User: How does a small helical binder grip a helical surface where greasy side chains lie among charged ones? The target is a type VII secretion target protein from Nocardia.

Target: MAEELKVEPDDLDAFAGTVQELGKDAEAAKSYANKWLDISSGEARIYAHVKGIADQVKKNLDANYGKLALLADSAATELVATAEMYRTTDSGTARQLDMTYVDGQK

Starting binder: SPEERAAAEARLARLGEKLLDLARFIREQKDEFFLFPDEERVKSQLSNAVKSLSGTPLGKNPSFQRFVELVREILQ

Advisor: It has to bury nonpolar groups without stranding polar ones away from water. All structures and outcomes here are computed, with no experimental check. Each design is compared with the parent, the best binder so far, which stays unless I say it is replaced.

User: The binder's Arg5 rests against target Gln96. Is the target predicted to be bound less tightly with alanine in its place?

Advisor: No, about equally tightly. Alanine only grazes target Thr93, Gln96 and Leu97, so the long side chain seems dispensable.

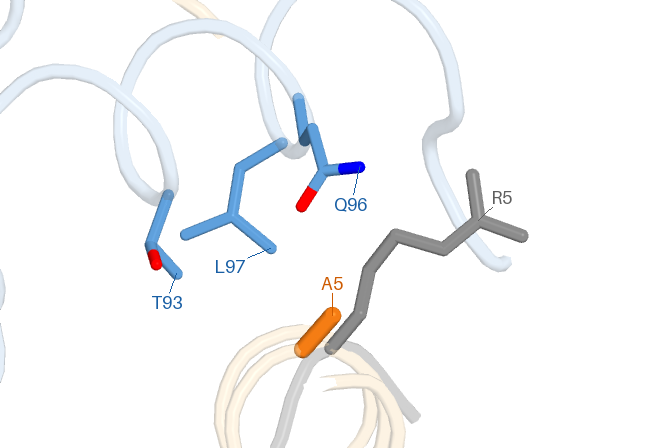
Alanine in place of Arg5 near target Thr93, Gln96 and Leu97, with the old side chain gray, the new orange and target residues blue. These views use one predicted model apiece and draw its polar contacts as dashes; only those that persist from model to model count as bonds in the text.

User: Binder Phe25 lies against target Asn64, Lys67, Leu68 and Leu71. With tyrosine in its place, how well should the design bind?

Advisor: Probably less well. Tyrosine keeps those neighbors and adds hydrogen bonding to target Asn64, which may not repay the cost of taking a hydroxyl out of water.

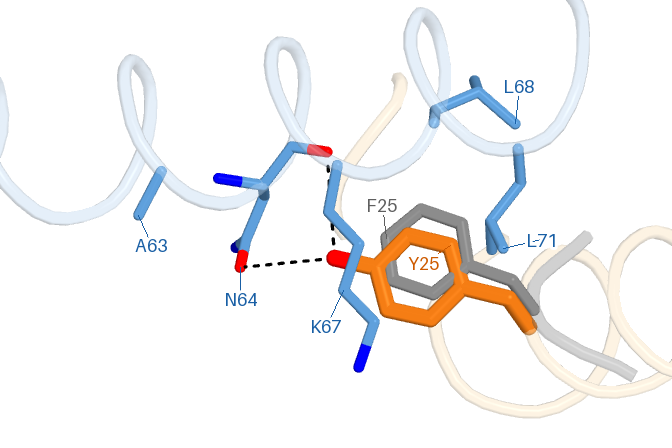
Tyrosine in place of Phe25, with target Asn64, Lys67, Leu68 and Leu71.

User: Identify the impact of threonine in place of Glu4, asparagine in place of Arg5, glutamine in place of Lys18 and leucine in place of Phe33. Glu4 sits near the like-charged target Asp90, Arg5 meets Gln96, Lys18 hydrogen-bonds to Ser74 beside Ala75 and Glu78, and Phe33 has no steady partner.

Advisor: Predicted binding strength decreases, and the binder cannot be placed reliably. Losing lysine's charge near target Glu78 could matter, but the mutations cannot be separated.

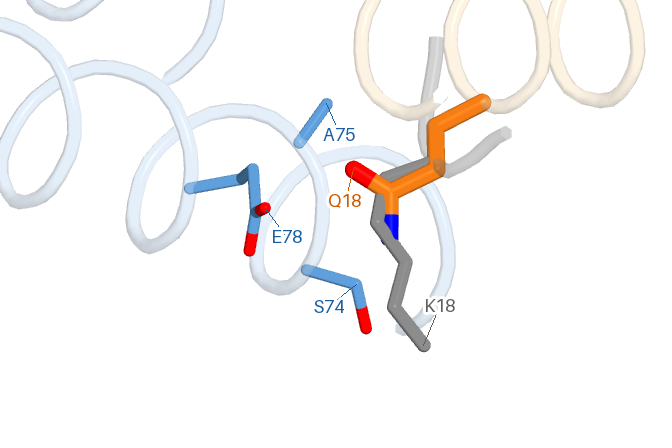
Glutamine in place of Lys18, with target Ser74, Ala75 and Glu78.

User: Binder Gln29 just brushes target Asn64. Does leucine in its place loosen predicted binding?

Advisor: Yes. Leucine settles against target Asn64 and Leu68, so the added contact does not explain the loss.

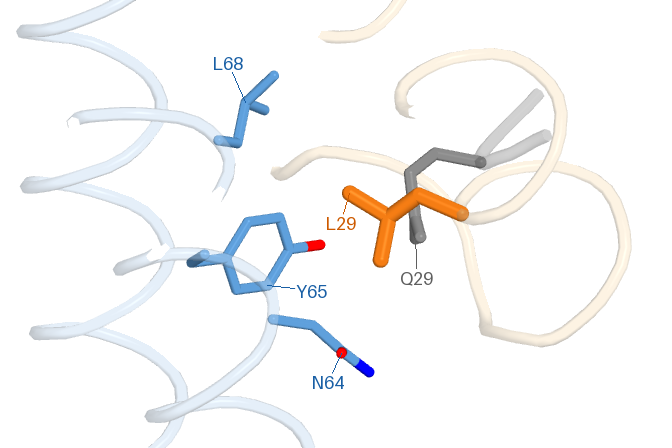
Leucine in place of Gln29, with target Asn64, Tyr65 and Leu68.

User: Lys60, in a binder loop, leans on target Tyr101. How well should the design bind with arginine there?

Advisor: Probably about as well as before. Arginine hydrogen-bonds to the backbone of target Asp98 instead, apparently an even trade.

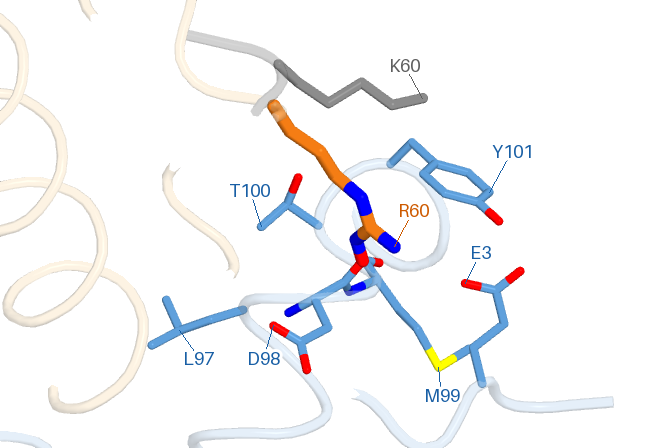
Arginine in place of Lys60, with target residues including Asp98 and Tyr101.

User: Binder Leu22 nestles against the target's own Leu22, Leu71 and Ala72. What is the impact of tyrosine in its place?

Advisor: Predicted binding strength falls sharply, with no trustworthy pose. This nonpolar patch probably cannot accommodate a long ring with a polar tip.

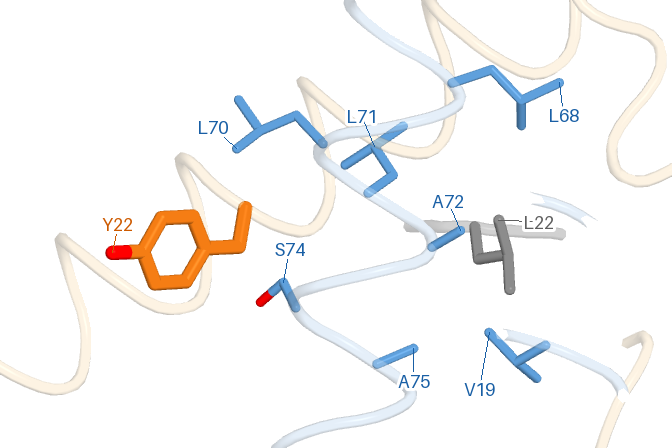
Tyrosine in place of Leu22, laid onto the parent's pose near target Leu71 and Ala72.

User: Is the target expected to be bound less tightly with tryptophan in place of Arg5, the neighbor of target Gln96?

Advisor: Yes, much less tightly, and the pose becomes uncertain. Since alanine is tolerated, the likely trouble is the rigid, bulky ring rather than the missing charge.

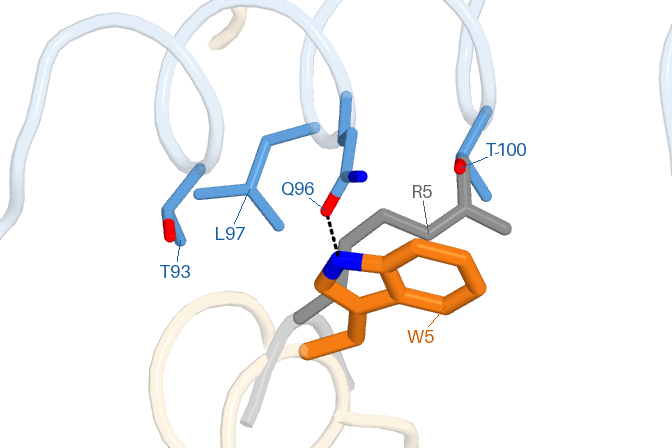
Tryptophan in place of Arg5, with target Thr93, Gln96, Leu97 and Thr100.

User: Binder Ser54 has no lasting contact with the target. How well should the design bind with threonine in its place?

Advisor: Probably less well. Threonine also stays clear, while binder Pro57 gains contact with target Leu5, Lys6 and Val102. Branching may disturb the loop, but the contacts offer no explanation.

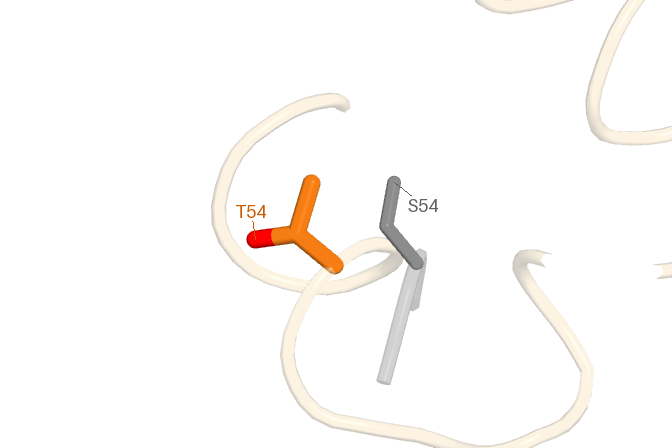
Threonine in place of Ser54, with the parent laid onto the new pose and no target residue close enough to draw.

User: Identify the impact of leucine in place of Glu9, serine in place of Arg11, valine in place of Phe25 and methionine in place of Gly55. Glu9 and Gly55 skim target Leu97 and Leu5, respectively. Arg11 forms a salt bridge with target Glu78 and lies along Ala81, Thr82 and Met85, while Phe25 covers Leu68 and Leu71.

Advisor: Predicted binding strength drops steeply, leaving no reliable pose. Removing both a salt bridge and a broad ring is a plausible cause, though neither loss is isolated.

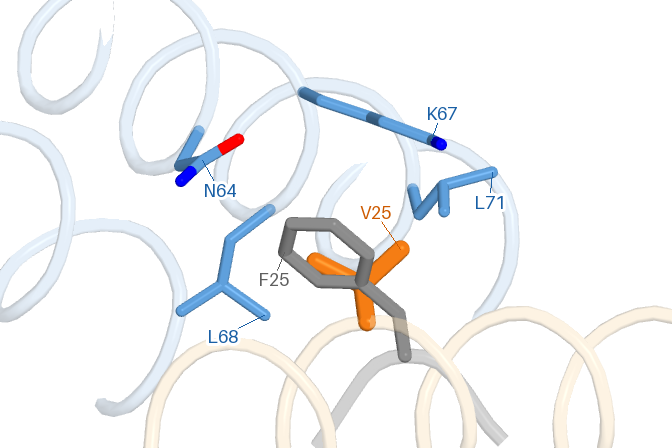
Valine in place of Phe25, with target Asn64, Lys67, Leu68 and Leu71.

User: Binder Leu58 makes no steady target contact. Does isoleucine in its place weaken predicted binding?

Advisor: No, it is about the same. Isoleucine only skims target Tyr101, and a similar side chain at the margin probably changes little.

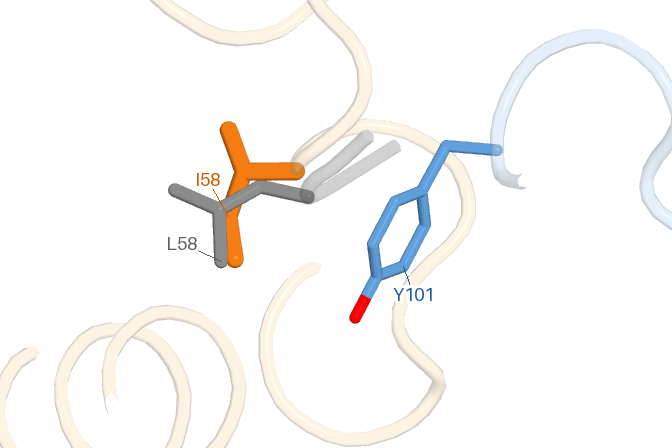
Isoleucine in place of Leu58, with target Tyr101.

User: Take histidine in place of Lys18, valine in place of Leu19, tyrosine in place of Phe36 and leucine in place of Thr56. Lys18 bonds to target Ser74, Leu19 meets Phe15, Phe36 touches Leu22, Asp25, Tyr65 and Leu68, and Thr56 meets Val7. How well should this bind?

Advisor: Probably far less well, with no dependable pose. Every mutation alters an existing contact, so the damage could be shared.

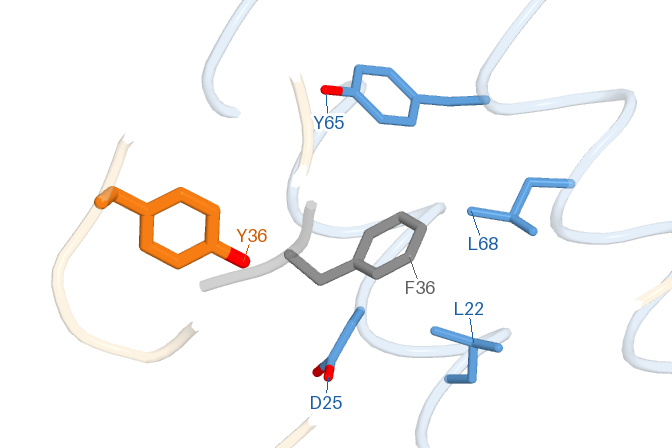
Tyrosine in place of Phe36, laid onto the parent's pose near target Leu22, Asp25, Tyr65 and Leu68.

User: Binder Leu53 presses on target Phe15. What is the impact of tyrosine in its place?

Advisor: Predicted binding strength decreases, and the placement is uncertain. The space beside that target ring may suit leucine's size and shape better.

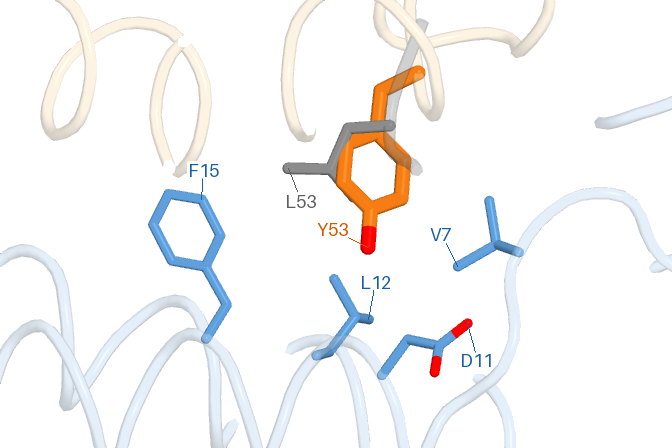
Tyrosine in place of Leu53, with target Val7, Asp11, Leu12 and Phe15.

User: Binder Leu19 also touches target Phe15. Should binding be looser with serine in its place?

Advisor: Yes, the prediction is much looser, with no credible pose. Small, polar serine probably leaves a gap against the ring.

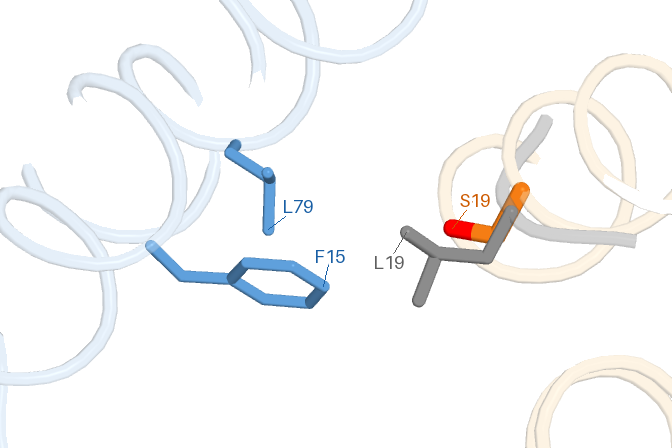
Serine in place of Leu19, with target Phe15 and Leu79.

User: Pro37, in a binder loop, lightly touches target Asp25. How well should the design bind with asparagine there?

Advisor: Probably less well, and its pose is unsettled. Asparagine may give up proline's rigidity without supplying useful packing in return.

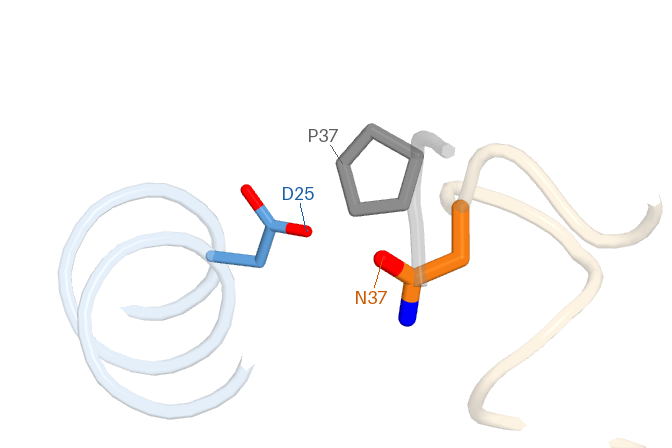
Asparagine in place of Pro37, laid onto the parent's pose near target Asp25.

User: Identify the impact of phenylalanine in place of Leu15, alanine in place of Leu22, valine in place of Ile26 and isoleucine in place of Leu53. On the target, Leu15 meets Glu78, Leu79 and Thr82, Leu22 the patch around Leu71, Ile26 meets Leu68, and Leu53 meets Phe15.

Advisor: Predicted binding strength decreases greatly, without a reliable pose. All the replacements are nonpolar, which suggests that shape matters as well as greasiness, though no single culprit emerges.

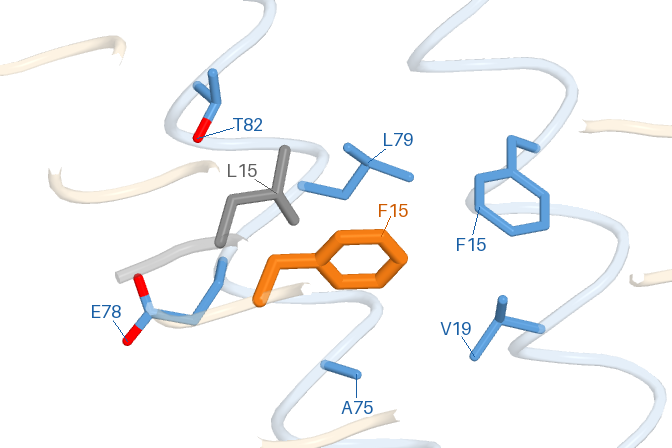
Phenylalanine in place of Leu15, with target Phe15, Glu78, Leu79 and Thr82.

User: Asn61, in a binder loop, has no steady target partner. Is predicted binding less tight with arginine in its place?

Advisor: No, much tighter, and this design becomes the parent. Arginine lies against target Tyr101, where its reach and flat, charged end may suit the aromatic ring. Binder Gln45 also gains a hydrogen bond to target Glu21, and binder Pro57 meets target Leu5 and Lys6, so the benefit may be partly indirect.

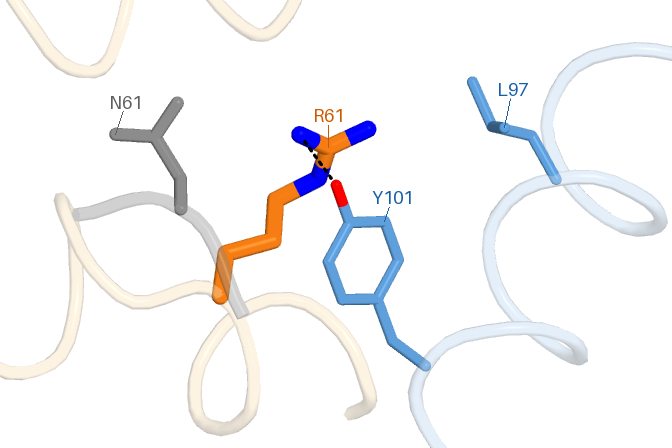
Arginine in place of Asn61, with target Leu97 and Tyr101.

User: Consider tyrosine in place of both Phe34 and Phe36, arginine in place of Leu35 and valine in place of Leu58. In this parent, Phe34 and Leu35 graze target Tyr65, Phe36 sits against Ala29, Tyr65 and Leu68, and Leu58 touches Val7. How well should this bind?

Advisor: Probably far less well. Binder Tyr34 and Arg35 find no steady partners, Tyr36 keeps only target Tyr65, and Val58 stays on target Val7. The bond to target Glu21 disappears. Added polarity may spoil a nonpolar patch, but no mutation is tested alone.

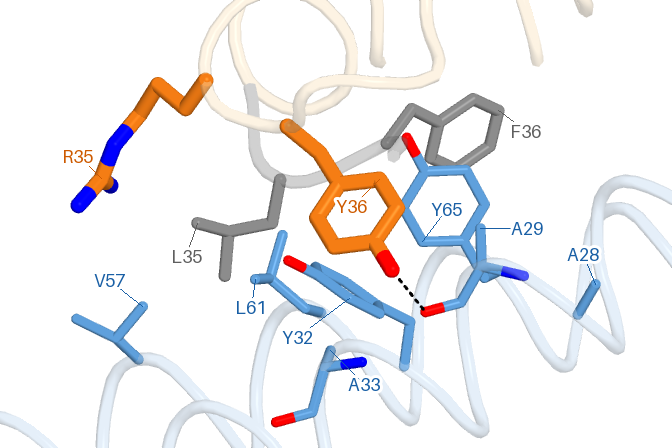
Tyrosine in place of Phe36 and arginine in place of Leu35 near target Ala29, Leu61 and Tyr65, with the parent laid onto the new pose.

User: Identify the impact of leucine in place of both Arg5 and Phe33, methionine in place of Ile26 and glutamine in place of Arg61. Arg5 now touches target Thr93 and Leu97, Phe33 meets Asn64, Tyr65 and Leu68, Ile26 meets Leu68, and Arg61 meets Tyr101.

Advisor: Predicted binding strength decreases. Binder Leu5 keeps target Leu97, Met26 reaches target Leu22 and Leu68, and Gln61 still touches target Tyr101, but Leu33 only brushes target Leu68. Losing the ring at 33 or the charge at 61 could each contribute.

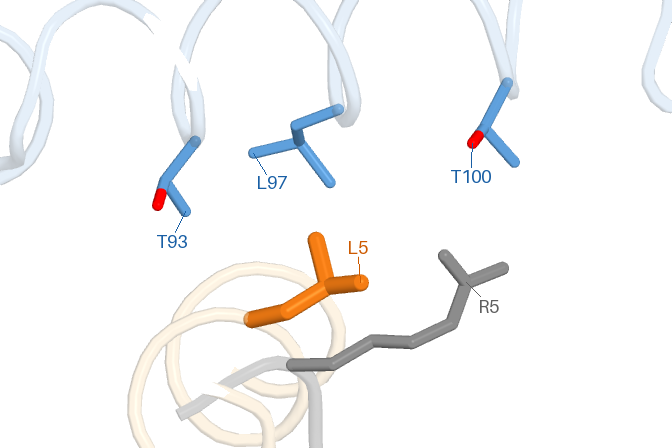
Leucine in place of Arg5, with target Thr93, Leu97 and Thr100.

User: Take valine in place of Leu12, methionine in place of Pro37, tyrosine in place of Ser52 and arginine in place of Lys60. Leu12 rests on target Met85 and Leu97, Lys60 on Tyr101, and the others lack steady partners. Is predicted binding less tight?

Advisor: No, tighter, and this design becomes the parent. Binder Met37 reaches target Asp25, Ala26, Ala29, Tyr65 and Leu68, while Tyr52 covers target Asp11, Ala14 and Phe15. Val12 makes only light contact, and Arg60 meets target Leu5. The new packing at 37 and 52 plausibly helps, though neither is isolated.

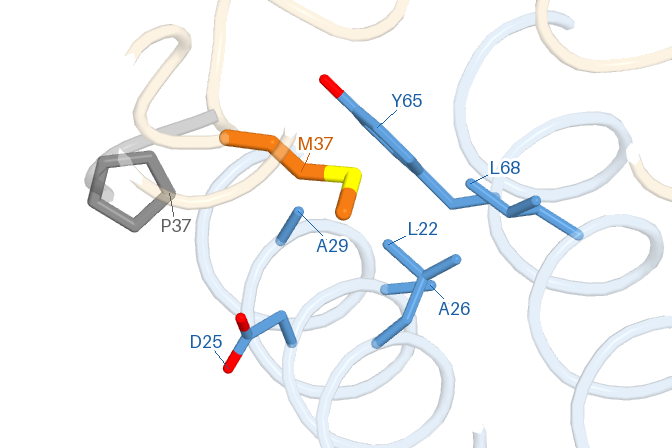
Methionine in place of Pro37 near target Asp25, Ala26, Ala29, Tyr65 and Leu68, with the parent laid onto the new pose.

User: Which design is best overall?

Advisor: That one, carrying Val12, Met37, Tyr52, Arg60 and Arg61. It is predicted to bind far better than the start, with a confidently modelled interface.

Final binder: SPEERAAAEARVARLGEKLLDLARFIREQKDEFFLFMDEERVKSQLSNAVKYLSGTPLGRRPSFQRFVELVREILQ

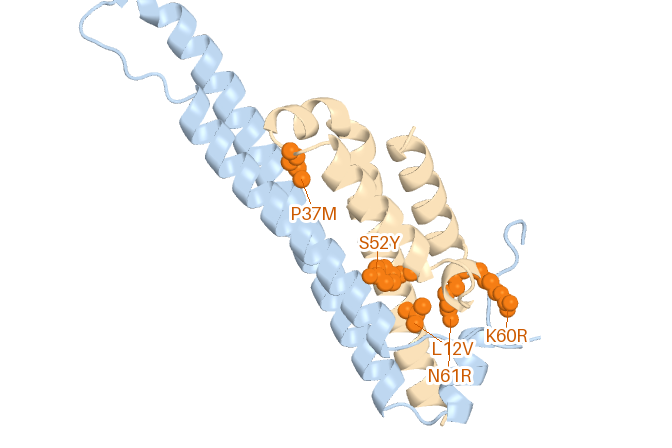
The final complex, with the target pale blue, the binder pale orange and side chains that differ from the start as orange spheres.

User: What does this target want from a binder?

Advisor: The predictions favor a closely fitted nonpolar core: binder Leu19 and Leu53 on target Phe15, binder Leu22 against target Leu22, Leu71 and Ala72, and binder Phe25 over target Leu68 and Leu71. Binder Phe33 and Phe36 extend it to target Tyr65, and Met37 and Tyr52 appear useful at its edges.

Around that core, the modelled interface pairs binder Arg11 and Arg14 with target Glu78, and binder Arg41 with target Glu21 and Asp25. Arginine at binder position 61 gives the clearest single gain, although its contact with target Tyr101 is not evident in the final structure.

The predictions disfavor tyrosine at binder positions 22, 25 and 53, serine at 19 and tryptophan at 5. Nor is an extra contact enough on its own, as leucine at 29 shows.